# Tuning a minibinder against a bacterial protein-tyrosine-phosphatase

The target was a protein-tyrosine-phosphatase from Alphaproteobacteria, possibly one domain of a longer protein. The site consisted mainly of one helix face and a neighbouring loop near the N-terminus.

Target sequence: MTHFLDRPFAFSALAAPGLGPNGLMLCRCPGLRGGQPRTATPGSTTALEADLTLLASNGATDLVTLIGEDERGNLGVGALPRLAMDKGLSWREFPITDRTAPASGRQAEFDQLLDELLTDLAAGRRVAIHCQAGLGRTGLLAAGLLVRSGTGPDDAIALVRSARPGSIETSGQEDFIRKIEFRGLE

Starting binder, 68 residues: MVKVYPRQKSSESWEFEADGVKAIILKFNGRYYIYVKGEGEPKEDFPTLKEAAEEAIKEIEEKLKAKQ

Predicted structure:
Amino acid sequence: MTHFLDRPFAFSALAAPGLGPNGLMLCRCPGLRGGQPRTATPGSTTALEADLTLLASNGATDLVTLIGEDERGNLGVGALPRLAMDKGLSWREFPITDRTAPASGRQAEFDQLLDELLTDLAAGRRVAIHCQAGLGRTGLLAAGLLVRSGTGPDDAIALVRSARPGSIETSGQEDFIRKIEFRGLE
Amino acid sequence: MVKVYPRQKSSESWEFEADGVKAIILKFNGRYYIYVKGEGEPKEDFPTLKEAAEEAIKEIEEKLKAKQ
Repeated sequence: MTHFLDRPFAFSALAAPGLGPNGLMLCRCPGLRGGQPRTATPGSTTALEADLTLLASNGATDLVTLIGEDERGNLGVGALPRLAMDKGLSWREFPITDRTAPASGRQAEFDQLLDELLTDLAAGRRVAIHCQAGLGRTGLLAAGLLVRSGTGPDDAIALVRSARPGSIETSGQEDFIRKIEFRGLE
Repeated sequence: MVKVYPRQKSSESWEFEADGVKAIILKFNGRYYIYVKGEGEPKEDFPTLKEAAEEAIKEIEEKLKAKQ
């Protein structure tokens, strides 16, 4: 049994000077539900709408989904992009394989994502980030934004884990975070 | 005192607001969980929407008093 599905949907706020005035919201995949005792229930449109309401009501303007279309389908949340946009969220996808970091061939693409998100955050947008459990891949992106904006890698990892315990699940994810370059300001 | 405005946001979500103070109710596994604006974890839960709504209104009223 996955303990995060025994609890109602929730988010962890992460604020820092480099993340703009409104910062991040870190969460599990919207729409996932734990089942009745002894069973699990796939996500649904009803569950997606409820979970996305919590994010939007708390000021989320953007949602970054780190799980690809096949993984979303397997989780029963295929309607997630449409329902996020129906709630007024700017939706963006950057699939990362579970328990991994972006492949080396995708480094430039990931750096561009970081830079685009930092620009949006500086403009006052509030960015919600999720994967499946909202821990490994979600924590990786959150720490990446902190490092890219000037926080040292070990401090970034510590901040993310303080905000959302259990974040950044593998040594490969930690190693990837330590290689992210601070962008610098001109 | 202060009028709290309820809005149903979906079949399983509700928002209550007065003067910029919000509370959100989500239905989950047959229970109703109250969140206050700015806090991402639910504060408490109830078996009926009516009970959760009454508590959400109390939370808003208490926060508005604390601002004075």

The binder laid its beta sheet across target helix residues T46 to N58 and target loop residues R7 to F11. All structures and binding outcomes here were predicted computationally, and none was measured. Every swap was made in the binder, and each variant was compared with the current lead, meaning the best design up to that point.

## 1. L26Y and Y33L

Together, L26Y and Y33L were expected to hurt badly. Binder L26, on strand 3, had rested against target A50 and L54, while Y33, on strand 4, had covered target P8. The variant had no reliable pose. Tyrosine may have crowded the helix, or leucine may have fitted the proline less well than a flat ring did. The starting design remained the current lead.

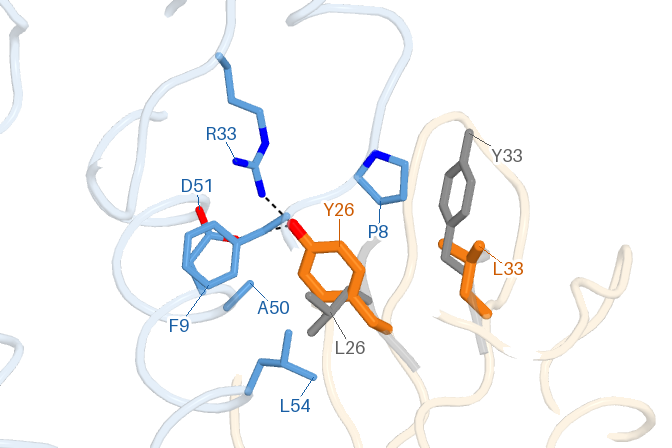
L26Y and Y33L near target P8, A50 and L54, with old side chains in gray, new ones in orange and target residues in blue. Each close-up shows one of several predicted models, with close polar atoms joined by dashes; some don't hold up in repeat predictions, and the text doesn't count them.

## 2. E15S

E15S alone was expected to hurt greatly and was dropped. From strand 2, the glutamate had hydrogen bonded to target S57. With serine there, the binder could not be placed with confidence, perhaps because the shorter side chain could not span the gap.

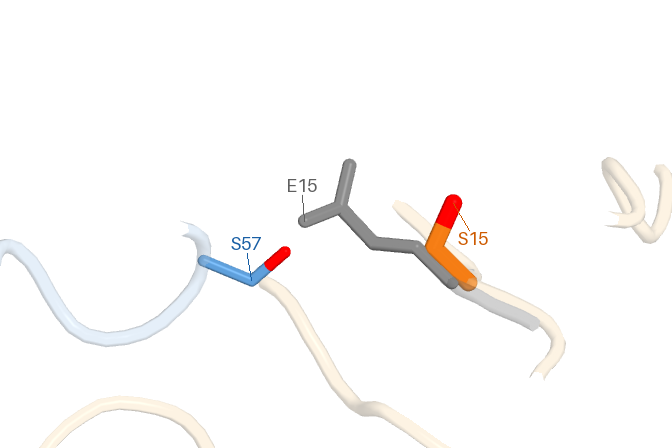
E15S beside target S57.

## 3. K22Q and G40M

The pair K22Q and G40M was expected to hurt severely and was not kept. Binder K22, on strand 3, had only grazed target S57, but loop residue G40 had shared a backbone-to-backbone hydrogen bond with target F11. No dependable complex emerged. Glycine permits close approaches and backbone angles that methionine resists, a plausible cause that this pairing could not isolate.

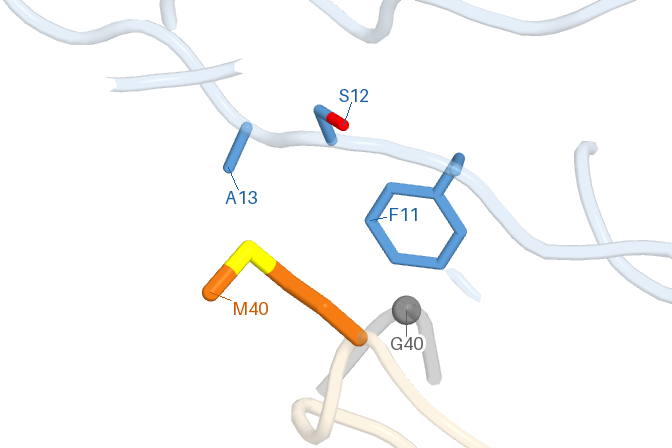
G40M alongside target F11, S12 and A13.

## 4. S10Y

S10Y was expected to hurt by a wide margin, so the current lead stood. The serine, on strand 1, had sat against target E49, whereas the variant's placement was uncertain. An aromatic ring may have been too bulky so close to the helix.

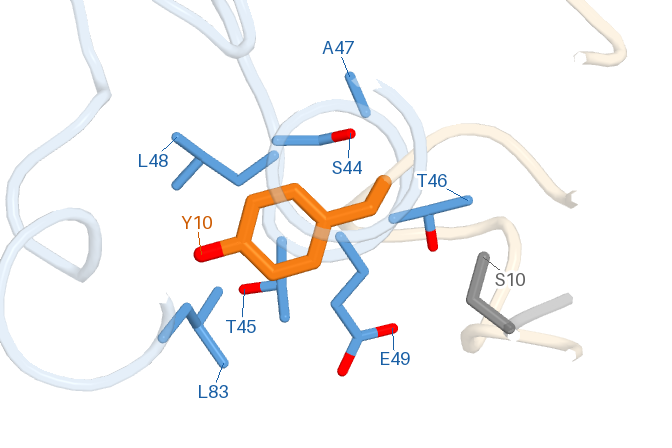
S10Y laid onto the earlier design's pose, near target T46, E49 and L83.

## 5. K9R and N29L

Combining K9R with N29L was expected to hurt heavily, and both were discarded. Binder K9, on strand 1, had leaned on target T53 and hydrogen bonded through its backbone to target K87. The variant adopted a different pose, in which R9 formed a salt bridge with target D155. Binder loop position 29 had no steady contact in either form. A new salt bridge evidently did not guarantee a better design.

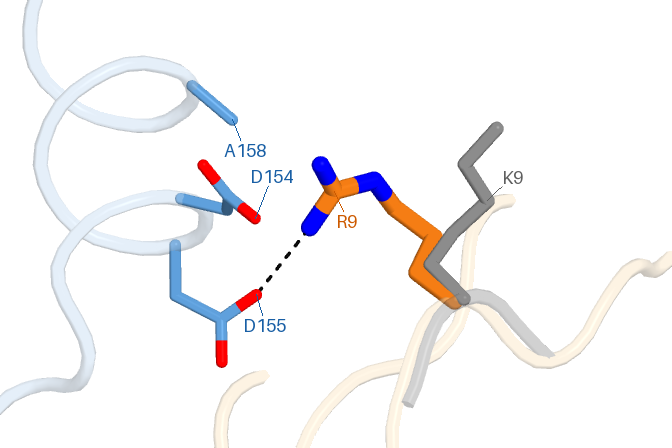
K9R near target D154, D155 and A158, with the old binder laid onto the new pose.

## 6. L26V and F28L

The swaps L26V and F28L were expected to hurt a great deal and went no further. On strand 3, L26 had met target A50 and L54, and F28 had nestled among target D6, R7, P8 and R33. No convincing pose remained. Shrinking both side chains may have left the middle of the interface underfilled.

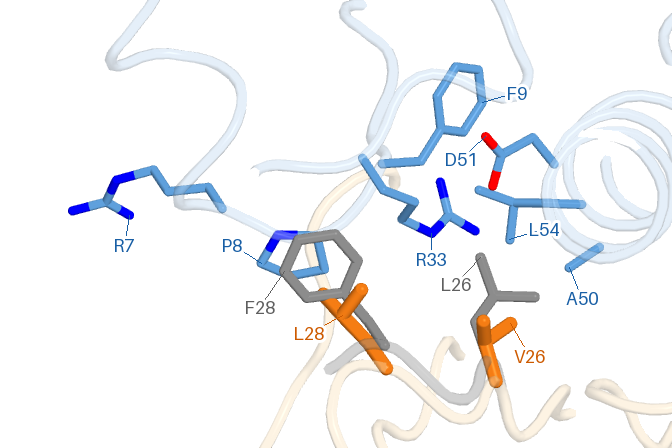
F28L and L26V facing target R7, P8, R33, A50 and L54.

## 7. Y35I and E41D

Y35I with E41D was expected to hurt sharply, leaving the current lead unchanged. Binder Y35, on strand 4, had linked both halves of the site, touching target L54 and hydrogen bonding to the backbone of target F9. Binder loop residue E41 had merely brushed target A10 and F11. The variant lacked a trustworthy pose. Losing tyrosine's reach and hydroxyl was a possible reason, though E41D could have contributed.

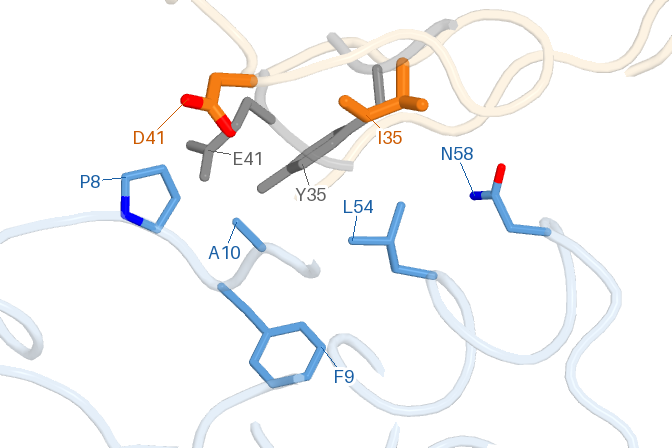
Y35I and E41D laid onto the earlier design's pose, near target F9, A10 and L54.

## 8. L26F and P42L

Made together, L26F and P42L were expected to hurt badly and were set aside. Binder L26 had contacted target A50 and L54, and loop residue P42 had lain against target P8. The new contacts could not be reliably assigned. Larger and smaller residues at position 26 had now both fared poorly, suggesting a close fit for leucine, but each had come with a second swap.

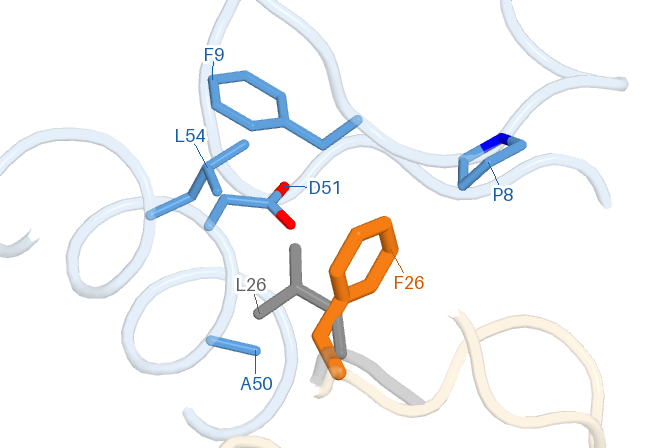
L26F laid onto the earlier design's pose, near target P8, A50 and L54.

## 9. S10T and I34V

S10T plus I34V was expected to hurt greatly, and neither was retained. Binder T10 still touched target E49, and position 34, on strand 4, had no steady contact before or after. However, hydrogen bonds vanished between the binder's K9 backbone and target K87, and between binder S13 and target T53. Threonine's extra methyl may have nudged the hairpin, or valine may have altered the binder's own packing.

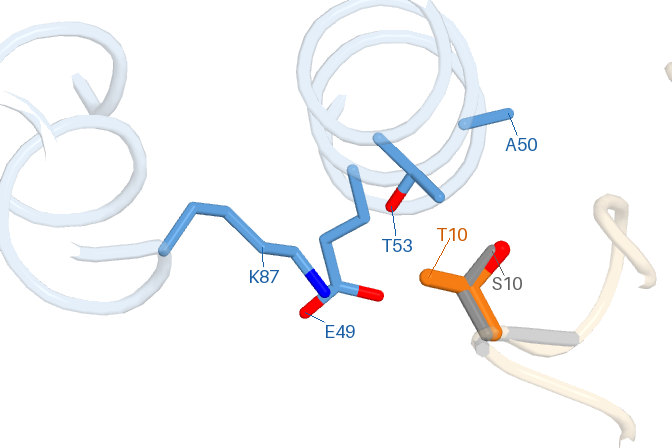
S10T beside target E49, A50, T53 and K87.

## 10. N29K and E61R

Together, N29K and E61R were expected to help, and this variant became the current lead. Binder N29 had lacked a steady partner, whereas the longer, positively charged K29 formed a salt bridge with target D6. Position 61, on the binder's helix, made no lasting contact either way. The salt bridge offered a plausible explanation, but neither swap was tested alone.

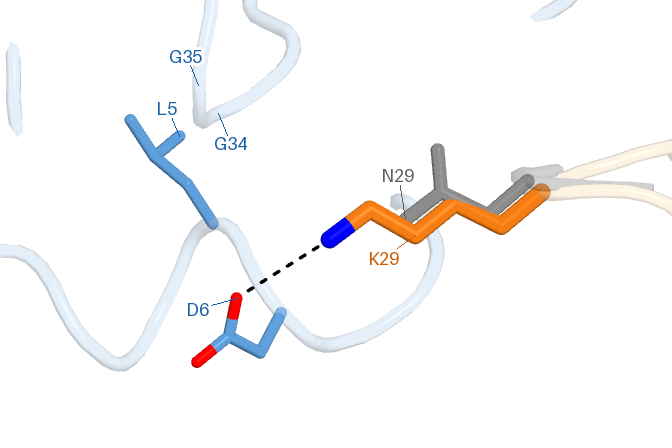
N29K near target L5, D6, G34 and G35.

## 11. F28V

On the new lead, F28V was expected to hurt and was not adopted. Phenylalanine had reached target D6, R7, P8 and R33, while valine held only R33. Binder P42 picked up contact with target P8, apparently too little compensation. This patch seemed to need the breadth of the ring.

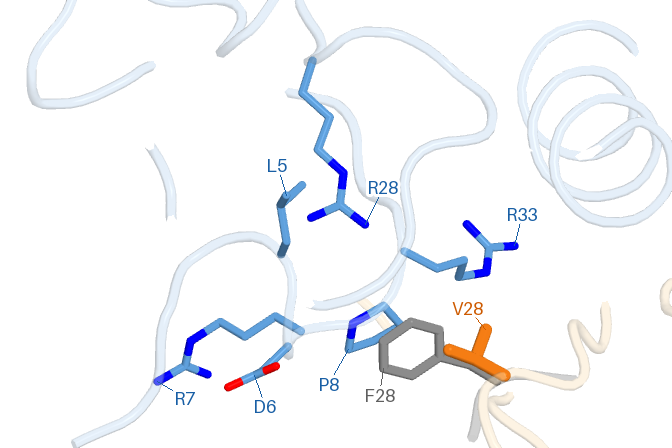
F28V among target D6, R7, P8 and R33.

## 12. K37Q

K37Q was expected to help, so it joined N29K and E61R in the current lead. This loop lysine had skimmed target S57 and N58, and glutamine made only a glancing contact with N58. The swap removed a positive charge at the rim, but the contacts did not explain the gain.

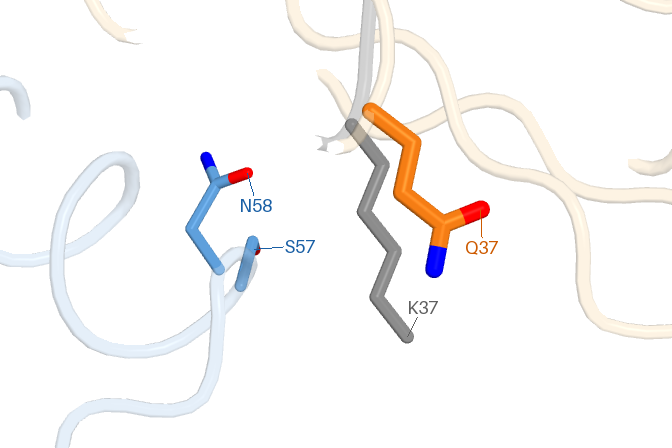
K37Q next to target S57 and N58.

## 13. S10A and S11P

Adding S10A and S11P was expected to hurt severely, so both were dropped. Binder A10 kept the contact with target E49. Loop residue S11 had lightly touched target T46, and proline brushed both T46 and E49. The hydrogen bond from binder S13 to target T53 disappeared, perhaps because a stiffer turn or the missing hydroxyls shifted the hairpin.

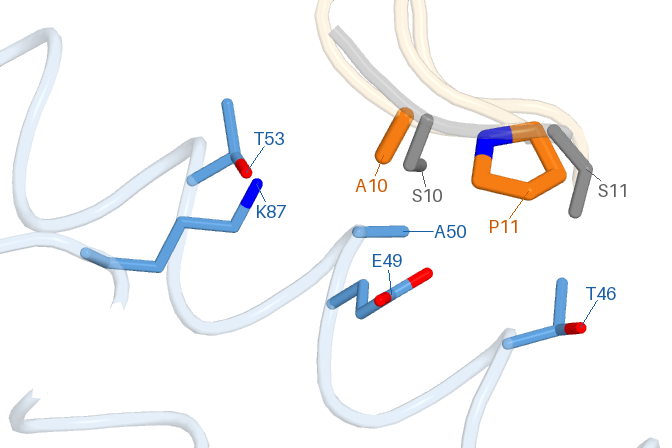
S10A and S11P near target T46, E49 and T53.

## 14. S10A

By itself, S10A was also expected to hurt severely, and the current lead held. Serine had rested on target E49, while the alanine variant gave no credible pose. Proline was therefore not needed for a large setback. Since variants with tyrosine, threonine and alanine all did poorly, this position probably depended on both serine's small size and its hydroxyl.

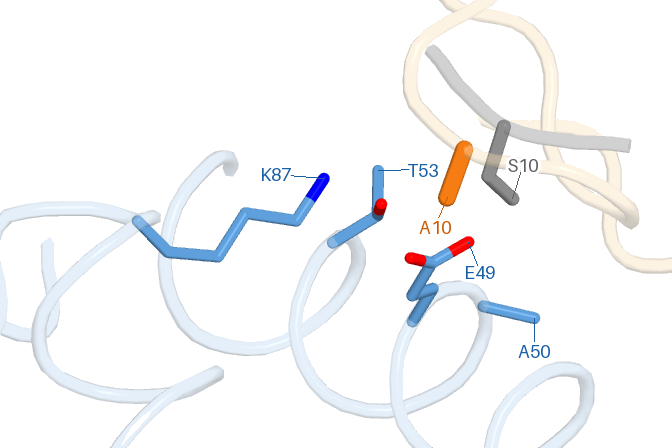
S10A laid onto the earlier design's pose, near target E49, A50, T53 and K87.

## 15. I24Y

The swap I24Y was expected to hurt heavily and was rejected. On strand 3, isoleucine had contacted target L54 and S57. Tyrosine kept both, reached target N58 and hydrogen bonded to the S57 backbone. Meanwhile, binder S10 lost contact with target E49, and binder S13 and E15 lost their hydrogen bonds to target T53 and S57. The larger ring may have levered those strands off the helix.

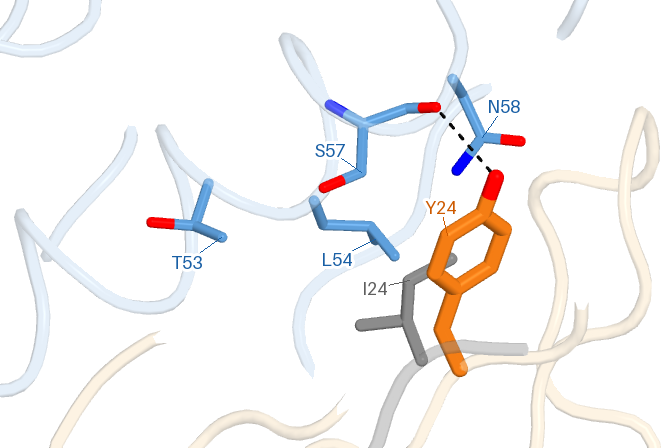
I24Y against target T53, L54, S57 and N58.

## 16. D45E and L64I

D45E with L64I was expected to make little difference, and the current lead stayed. Neither position 45, on strand 5, nor position 64, on the binder's helix, steadily contacted the target before or after, consistent with the neutral result.

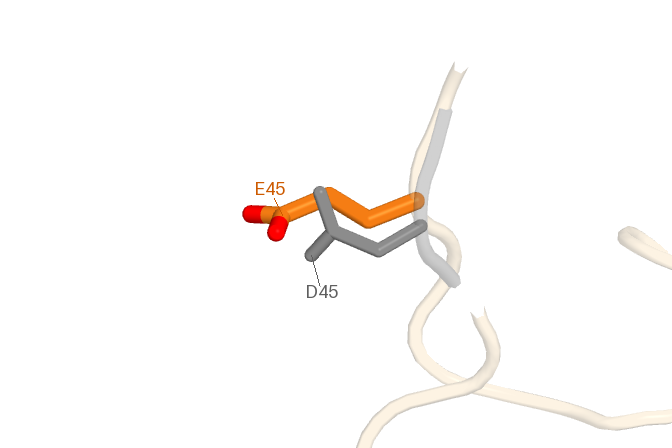
D45E, with no target residue close enough to be drawn.

## The final design and what the target favored

The best design was variant 12, carrying N29K, K37Q and E61R. It was predicted to bind better than the start, with a confidently modelled interface.

Final sequence: MVKVYPRQKSSESWEFEADGVKAIILKFKGRYYIYVQGEGEPKEDFPTLKEAAEEAIKEIREKLKAKQ

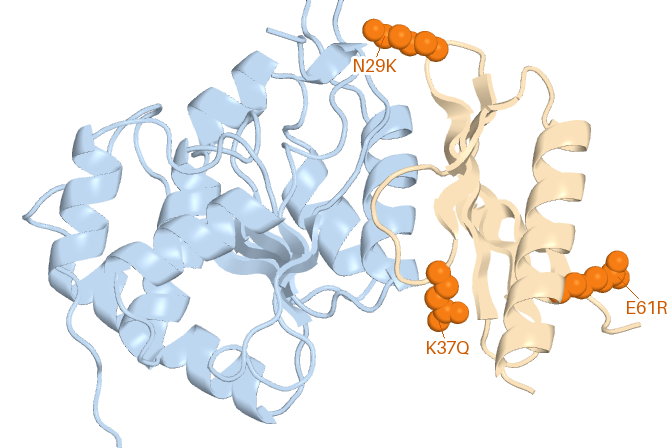
The whole final complex, with the target in pale blue, the binder in pale orange and side chains that differ from the start as orange spheres.

Along the target helix, the predictions favored medium-sized aliphatic residues at binder I24 and L26, a serine at position 10, and hydrogen bonding side chains at S13 and E15. Toward the target's N-terminal loop, they favored aromatics at binder F28, Y33 and Y35. Binder glycines G38 and G40 supplied backbone hydrogen bonds. Single swaps supported the preferences at positions 10, 15, 24 and 28, while the others rested on paired swaps or contacts alone.

At the rim, the predictions favored glutamine over lysine at binder position 37, and a lysine at 29 within reach of target D6, which arrived together with E61R. They disfavored shrinking binder F28, shortening E15, replacing S10 and enlarging I24, along with changes that bought a local contact at the cost of existing hydrogen bonds to the target helix.